Target, a DUF3127 domain-containing protein: MEVKGKLVKMLKLETGVSKSGKEWKKQTVVVDNGEEFNNLIAISAFGEDKIKDLNKLQEGMTVSILCNVYSREYKGKYYHNIDGYWFTQKAENEDFVTSDSNENDLPF

Starting nanobody: QVQLQESGGGLEQPGGSLRLSCATSGVISSVYRMGWYRQAPGKQRELVATFILGREPKYADFVEGRFTISRDNAKNTVYLQMNGLRPEDTAVYYCHAELFGENSVTPEFYWGQGTQVTVSS

Predicted complex (target, then binder):
């Protein structure tokens, strides 16, 4: 699932220890997708590699984030997650992919 | 603690102009939305003008192009330029902001204390 919009908030890095005693790291951003309602999407990046990629982005940037969207049940309630795994900055007036993509530099 | 302080209200004649200012103070992490509401005696508070950062401003229909909202990005100050004032514009004008806290994914709402605008009939 792709979430496009303006990165309006970057939260502080969160850390913790799982029930098995393993350390985890998470960082969350909020994207305004430009819709009139329900426009704020909180997206979490888990683990050091994804957090490093997320931190290529800054508040105020137009972004595109590919997300895994899934739910977990606990005691008859569903909790939804939006996990980012691919992070791209976009130009304000047009889609711009970094030099790591050849899509924007096509020969004519 | 975030505080919003309005200024620039006062008494004006029909057809006149006023410029309202709203200064924010305190610890400000990230601004999401700023705007102006108004409330006349015995009426509900109503939207006048608002913008989400990075989007075009929106105005209530009664504004009819007479008011302009703007922002000084360097000072976190929002303005309402009010032209062509009418007696029905008489109200208390409130600054409104939605700001993210340091560790919150949901913006919090803040209101100023209001500034009186009076347009004589």

The site spans target strand residues, including Val8, Lys9, Val30, Asp32 and Leu40, and loop residues such as Leu11, Lys12 and Asn39. Numbering is sequential along each chain, without an antibody scheme. All structures here are modeled, so every binding effect is a prediction rather than a measurement. Substitutions are made in the nanobody, always on the parent, the best design so far.

## Mutant 1

Where does the Ser30Leu, Ile52Pro, Phe100Leu, Val105Tyr mutant land relative to the parent?

Prediction: Far below it, with no reliable placement on the target. Leucine cannot keep Ser30's hydrogen bond to target Glu59, and tyrosine may crowd the spot where Val105 meets target Leu11, Val30 and Ala42. Proline may also distort CDR2.

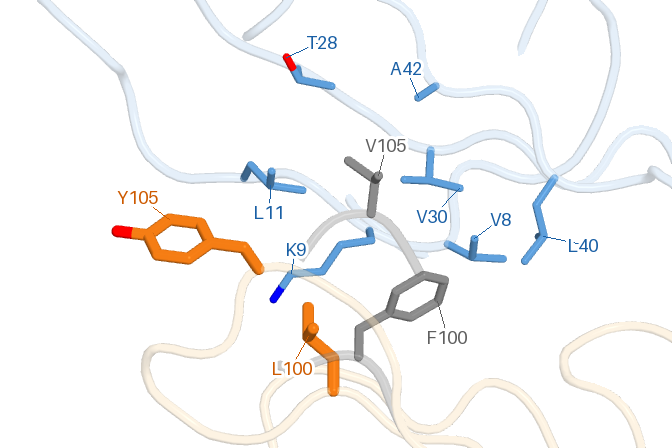
Val105Tyr and Phe100Leu overlaid on the parent's pose near target Val8, Leu11 and Val30, with old side chains gray, new ones orange and target residues blue. The close-ups each come from a single predicted structure, whose polar contacts are dashed; the text follows the consensus of the predictions, so the two can differ.

## Mutant 2

Does the Tyr32Leu, Gly101Tyr, Glu102Gly, Ser104Met mutant bind less well than the parent?

Prediction: Yes, far less well, and its orientation is uncertain. It removes the groups behind Tyr32's hydrogen bond to target Asn39 and Glu102's salt bridge to target Lys12, either of which could matter.

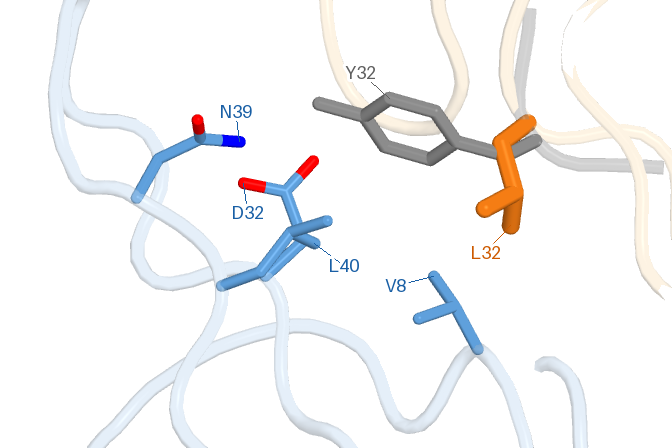
Tyr32Leu overlaid on the parent's pose near target Asp32, Asn39 and Leu40.

## Mutant 3

Will the target be bound less tightly after Ser30Ile, Gly54Leu, Val105Thr and Phe109Leu?

Prediction: No, more tightly. Ile30 trades a hydrogen bond to target Glu59 for packing against target Lys9. Leu54 covers target Lys6, Val8 and Gly60, where glycine only grazed Lys6. Thr105 keeps valine's contacts, and position 109 stays off the interface.

The nanobody shifts: Tyr32 gains a hydrogen bond to target Asp32, Ser104 a backbone hydrogen bond to target Lys9, and Leu53 contact with target Val8, while Phe100 leaves target Val30. Added nonpolar packing plausibly helps, though no substitution is isolated. This mutant becomes the parent.

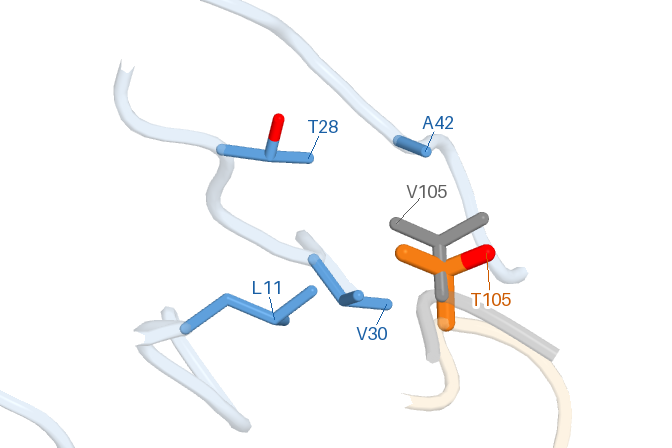
Val105Thr beside target Leu11, Val30 and Ala42.

## Mutant 4

What is the binding outcome of Leu54Ser, Arg55Tyr, Gly101Trp and Ser104Trp?

Prediction: A large reduction, with no convincing complex. Serine gives up Leu54's bulk, and tyrosine lacks the charge for Arg55's salt bridge to target Asp32. Two tryptophans may also obstruct CDR3's backbone hydrogen bonds to target Lys9.

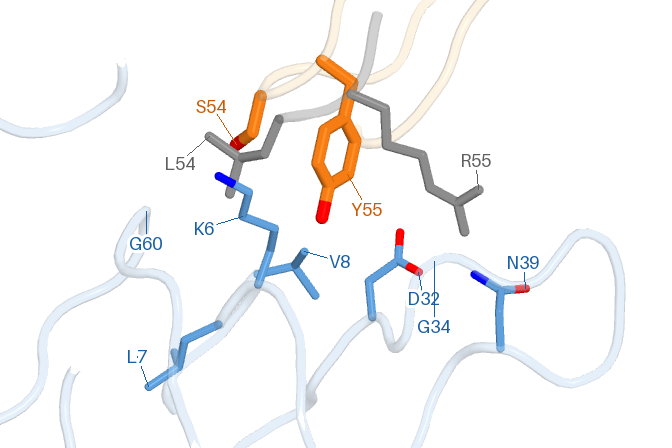
Arg55Tyr and Leu54Ser overlaid on the parent's pose near target Lys6, Val8 and Asp32.

## Mutant 5

Where do Ile30Thr, Tyr32Ala, Phe100Leu and Thr105Arg leave the design relative to the parent?

Prediction: Far below it, without a dependable fit. Alanine cannot make Tyr32's hydrogen bonds to target Asp32 and Asn39. Arginine's length and charge probably suit the nonpolar patch under Thr105 poorly.

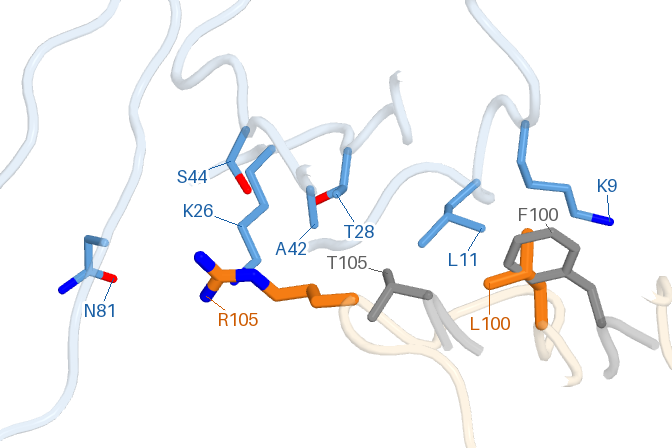
Thr105Arg and Phe100Leu near target Lys9, Leu11 and Ala42.

## Mutant 6

Does the Leu54Trp, Phe100Gly, Thr105Ser, Pro107Ala mutant bind less well than the parent?

Prediction: Yes, much less well, and its position is unresolved. Three CDR3 side chains shrink, probably thinning the packing of Phe100 on target Val8 and Lys9, Thr105 on target Val30, and Pro107 on target Leu40.

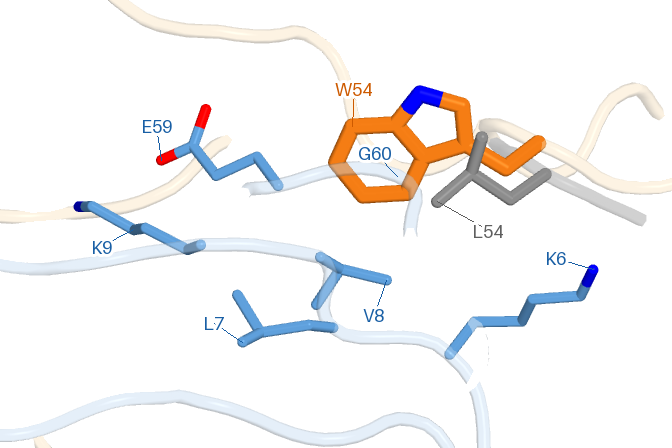
Leu54Trp overlaid on the parent's pose near target Lys6, Val8 and Gly60.

## Mutant 7

Will the target be held less tightly after Leu54Gly, Glu102Tyr, Asn103Tyr and Pro107Asn?

Prediction: Yes, far less tightly, with no trustworthy arrangement. Leu54's side chain and Glu102's charge partnership with target Lys12 both go, while polar asparagine seems a poor match for target Leu40.

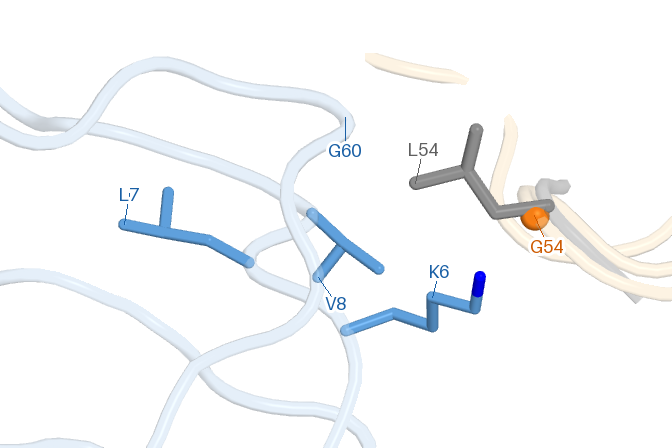
Leu54Gly overlaid on the parent's pose near target Lys6, Val8 and Gly60.

## Mutant 8

What do Ile30Leu, Tyr32Asn, Ser104Asn and Thr105Ser do to binding?

Prediction: They reduce it sharply, and no clear binding mode emerges. Asparagine can hydrogen bond, but may be too short to replace Tyr32 against target Asp32, Asn39 and Leu40. Serine also lacks Thr105's methyl group for packing.

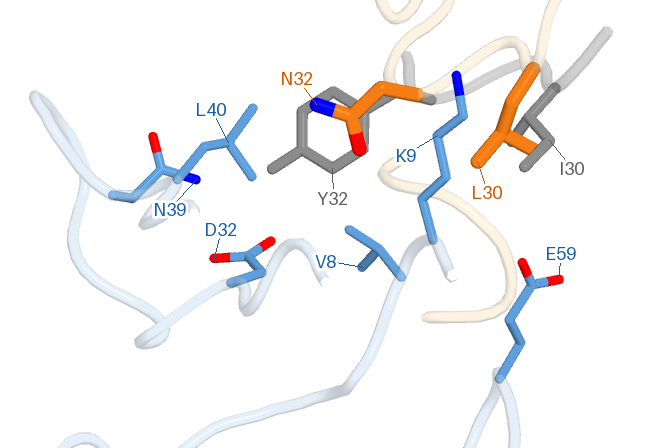
Tyr32Asn and Ile30Leu overlaid on the parent's pose near target Lys9, Asp32 and Asn39.

## Mutant 9

Where does the Leu53Trp, Phe100Leu, Gly101Asn, Ser104Gly mutant stand against the parent?

Prediction: Far below it, with its placement in doubt. Leu53 and Phe100 both rest on target Val8, and resizing them may spoil that fit. Changes at 101 and 104 could reshape the backbone that hydrogen bonds to target Lys9.

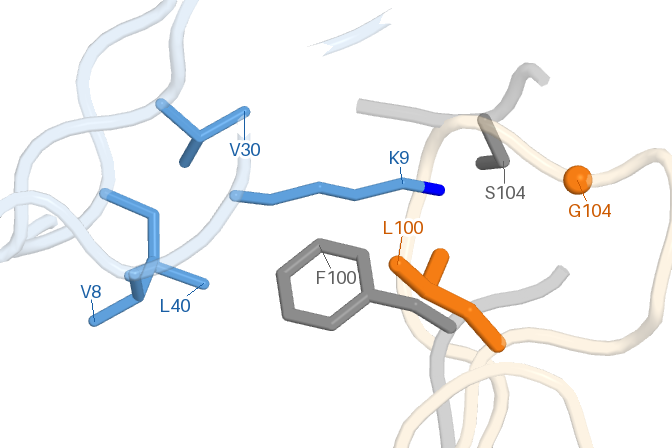
Phe100Leu and Ser104Gly overlaid on the parent's pose near target Val8, Lys9 and Val30.

## Mutant 10

Does the Ile30Tyr, Arg55Thr, Gly101Gln, Thr105Phe mutant bind less well than the parent?

Prediction: Yes, far less well, with no credible docking. Threonine lacks Arg55's charge for target Asp32 and probably its reach to the backbone of target Gly34 and Glu35. Phenylalanine may overfill Thr105's spot.

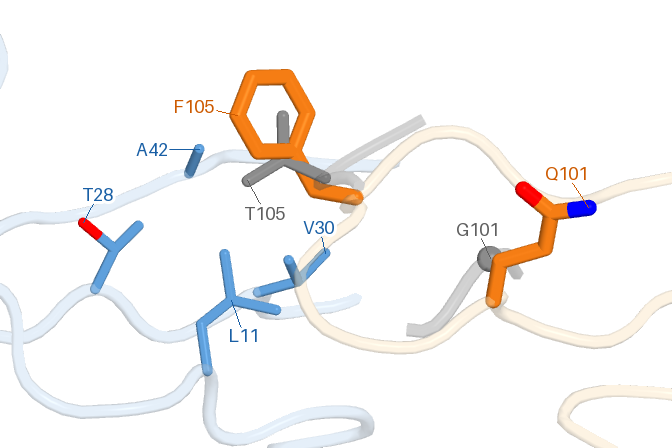
Thr105Phe and Gly101Gln near target Leu11, Val30 and Ala42.

## Mutant 11

Will the target be bound less tightly after Leu53Met, Leu54Trp, Glu102Gln and Asn103Trp?

Prediction: Yes, far less tightly. Met53 loses target Val8, while Trp54 leaves target Gly60 but hydrogen bonds to target Asp32. Gln102 and Trp103 lie against target Lys12, without the former salt bridge.

Positions 102 and 104 lose their backbone hydrogen bonds to target Lys9, Ile30 moves from that lysine to target Glu59, and Phe100 regains target Val30. The new contacts apparently cannot offset the lost hold on the two lysines.

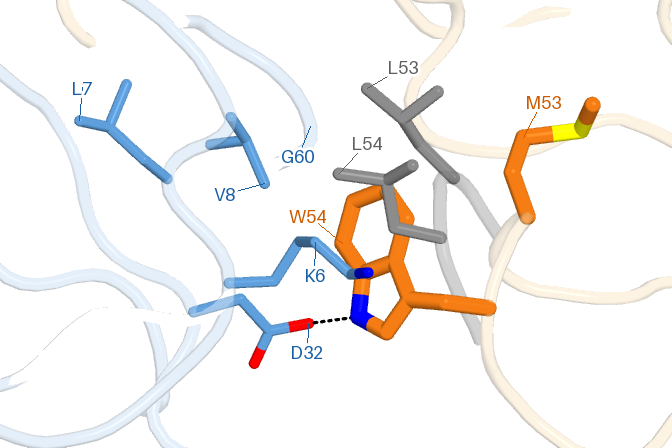
Leu54Trp and Leu53Met beside target Lys6, Val8 and Asp32.

## Mutant 12

What is the binding outcome of Tyr32Asn, Leu54Phe, Phe100Val and Glu102Tyr?

Prediction: A steep reduction, leaving the complex poorly defined. The rings that cover target Leu40 (Tyr32) and Val8 (Phe100) disappear, as does the charge facing target Lys12. These losses may compound.

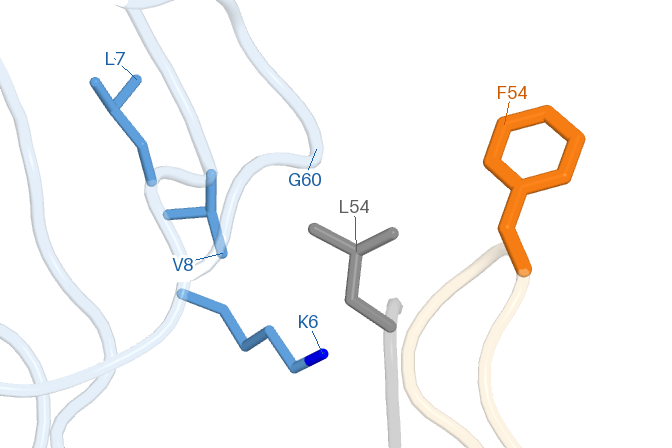
Leu54Phe overlaid on the parent's pose near target Lys6, Val8 and Gly60.

## Mutant 13

Where does the Ser29Asp, Val31Ile, Leu99Ile, Asn103Glu mutant land relative to the parent?

Prediction: Above it. Ser29 has no lasting contact in the parent, whereas Asp29 forms a salt bridge with target Lys9. Phe100 recovers target Val30. Positions 31 and 99 remain off the interface, and 103 still only brushes target Lys9 and Leu11. Negative charge may suit this lysine-rich edge, but the four effects cannot be separated. This mutant becomes the parent.

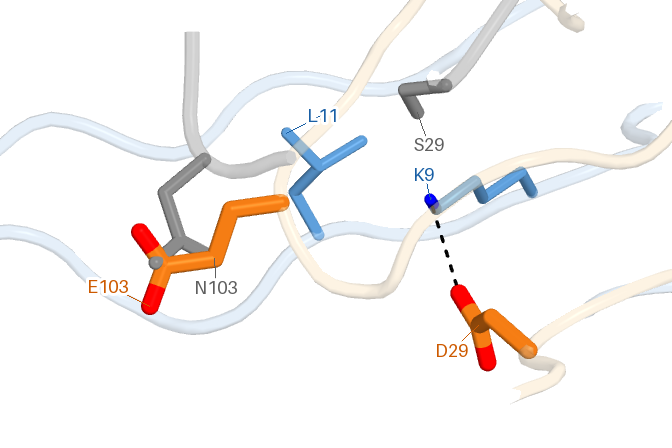
Asn103Glu and Ser29Asp near target Lys9 and Leu11.

## Mutant 14

Does the Asp29Leu, Phe100Asn, Glu102Pro, Ser104Gly mutant bind less well than the parent?

Prediction: Yes, much less well, and it finds no definite seat. The acids paired with target Lys9 and Lys12 vanish, and polar asparagine replaces Phe100 over target Val8 and Val30. Proline, lacking a backbone NH, may also disrupt CDR3's hydrogen bonding.

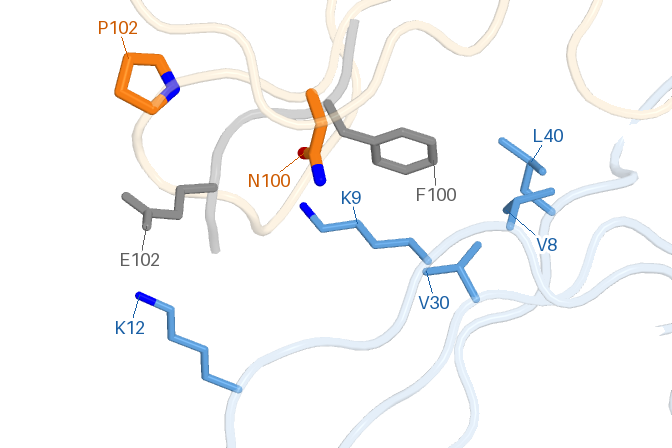
Phe100Asn and Glu102Pro overlaid on the parent's pose near target Val8, Lys9 and Lys12.

## Mutant 15

Will the target be held less tightly after Asp29Phe, Leu54Arg, Arg55Ala and Ser104Asn?

Prediction: Yes, far less tightly, with no assured geometry. Phenylalanine and alanine cannot form the salt bridges to target Lys9 and Asp32, and Arg54 may be repelled by target Lys6, which leucine packs against.

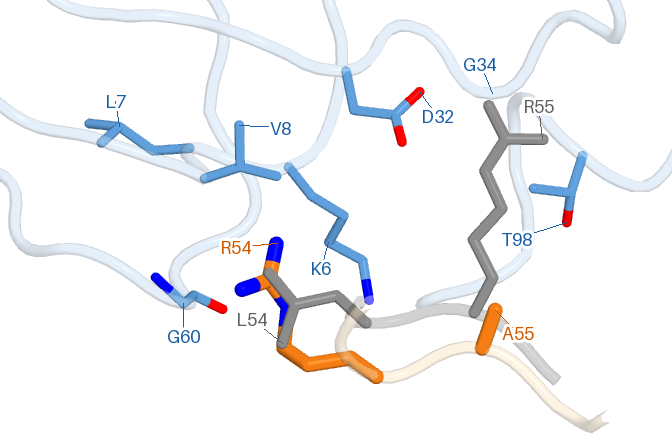
Arg55Ala and Leu54Arg overlaid on the parent's pose near target Lys6, Asp32 and Gly34.

## Mutant 16

What is the binding outcome of Asp29Ser, Pro57Thr, Glu103Gly and Thr105Val?

Prediction: No meaningful shift, so the parent stays. Ser29 drops the salt bridge to target Lys9, position 57 remains off the interface, and 103 stays peripheral. Val105 packs on target Leu11, Val30 and Ala42, as threonine does. The acids at 29 and 103 thus look dispensable here, and the contacts leave Mutant 13's gain partly unexplained.

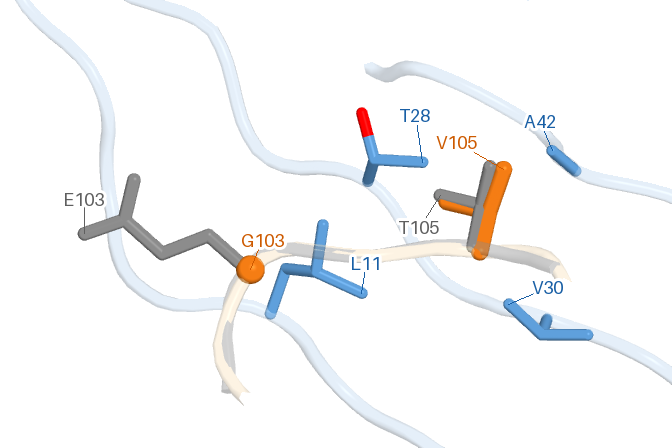
Thr105Val and Glu103Gly near target Leu11, Val30 and Ala42.

## The best design

Mutant 13, which carries Mutant 3's substitutions forward, is best overall. It is predicted to bind far better than the start, with moderate confidence in its modeled interface.

Final sequence: QVQLQESGGGLEQPGGSLRLSCATSGVIDIIYRMGWYRQAPGKQRELVATFILLREPKYADFVEGRFTISRDNAKNTVYLQMNGLRPEDTAVYYCHAEIFGEESTTPELYWGQGTQVTVSS

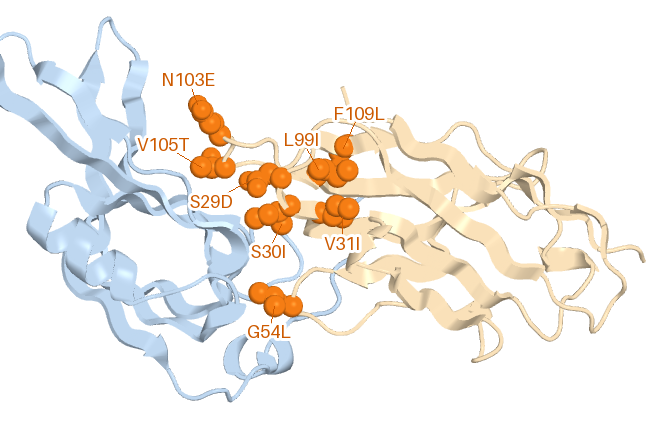
The final complex, target pale blue and nanobody pale orange, with side chains that differ from the start as orange spheres.

## What this target wants

The predictions favor nonpolar cover for the target's strands: Ile30 on Lys9, Leu53 on Val8, Leu54 on Lys6 and Gly60, Phe100 on Val8, Lys9 and Val30, and Pro107 on Leu40. Nanobody position 105 suits a small branched residue, valine or threonine.

Around this, they favor polar partners: Tyr32 for target Asp32 and Asn39, Arg55 for target Asp32 and the Gly34–Glu35 backbone, and Glu102 for target Lys12. Gly101, Glu102 and Ser104 make backbone hydrogen bonds to target Lys9. Lys58 also pairs with target Glu36, though it is never varied, while Asp29's salt bridge appears optional.

The predictions argue against shrinking Tyr32 or Phe100, removing the charge at 55 or 102, replacing Leu54, and adding bulk at 101, 104 or 105. Because substitutions always come in groups, these cautions are inferences from combinations.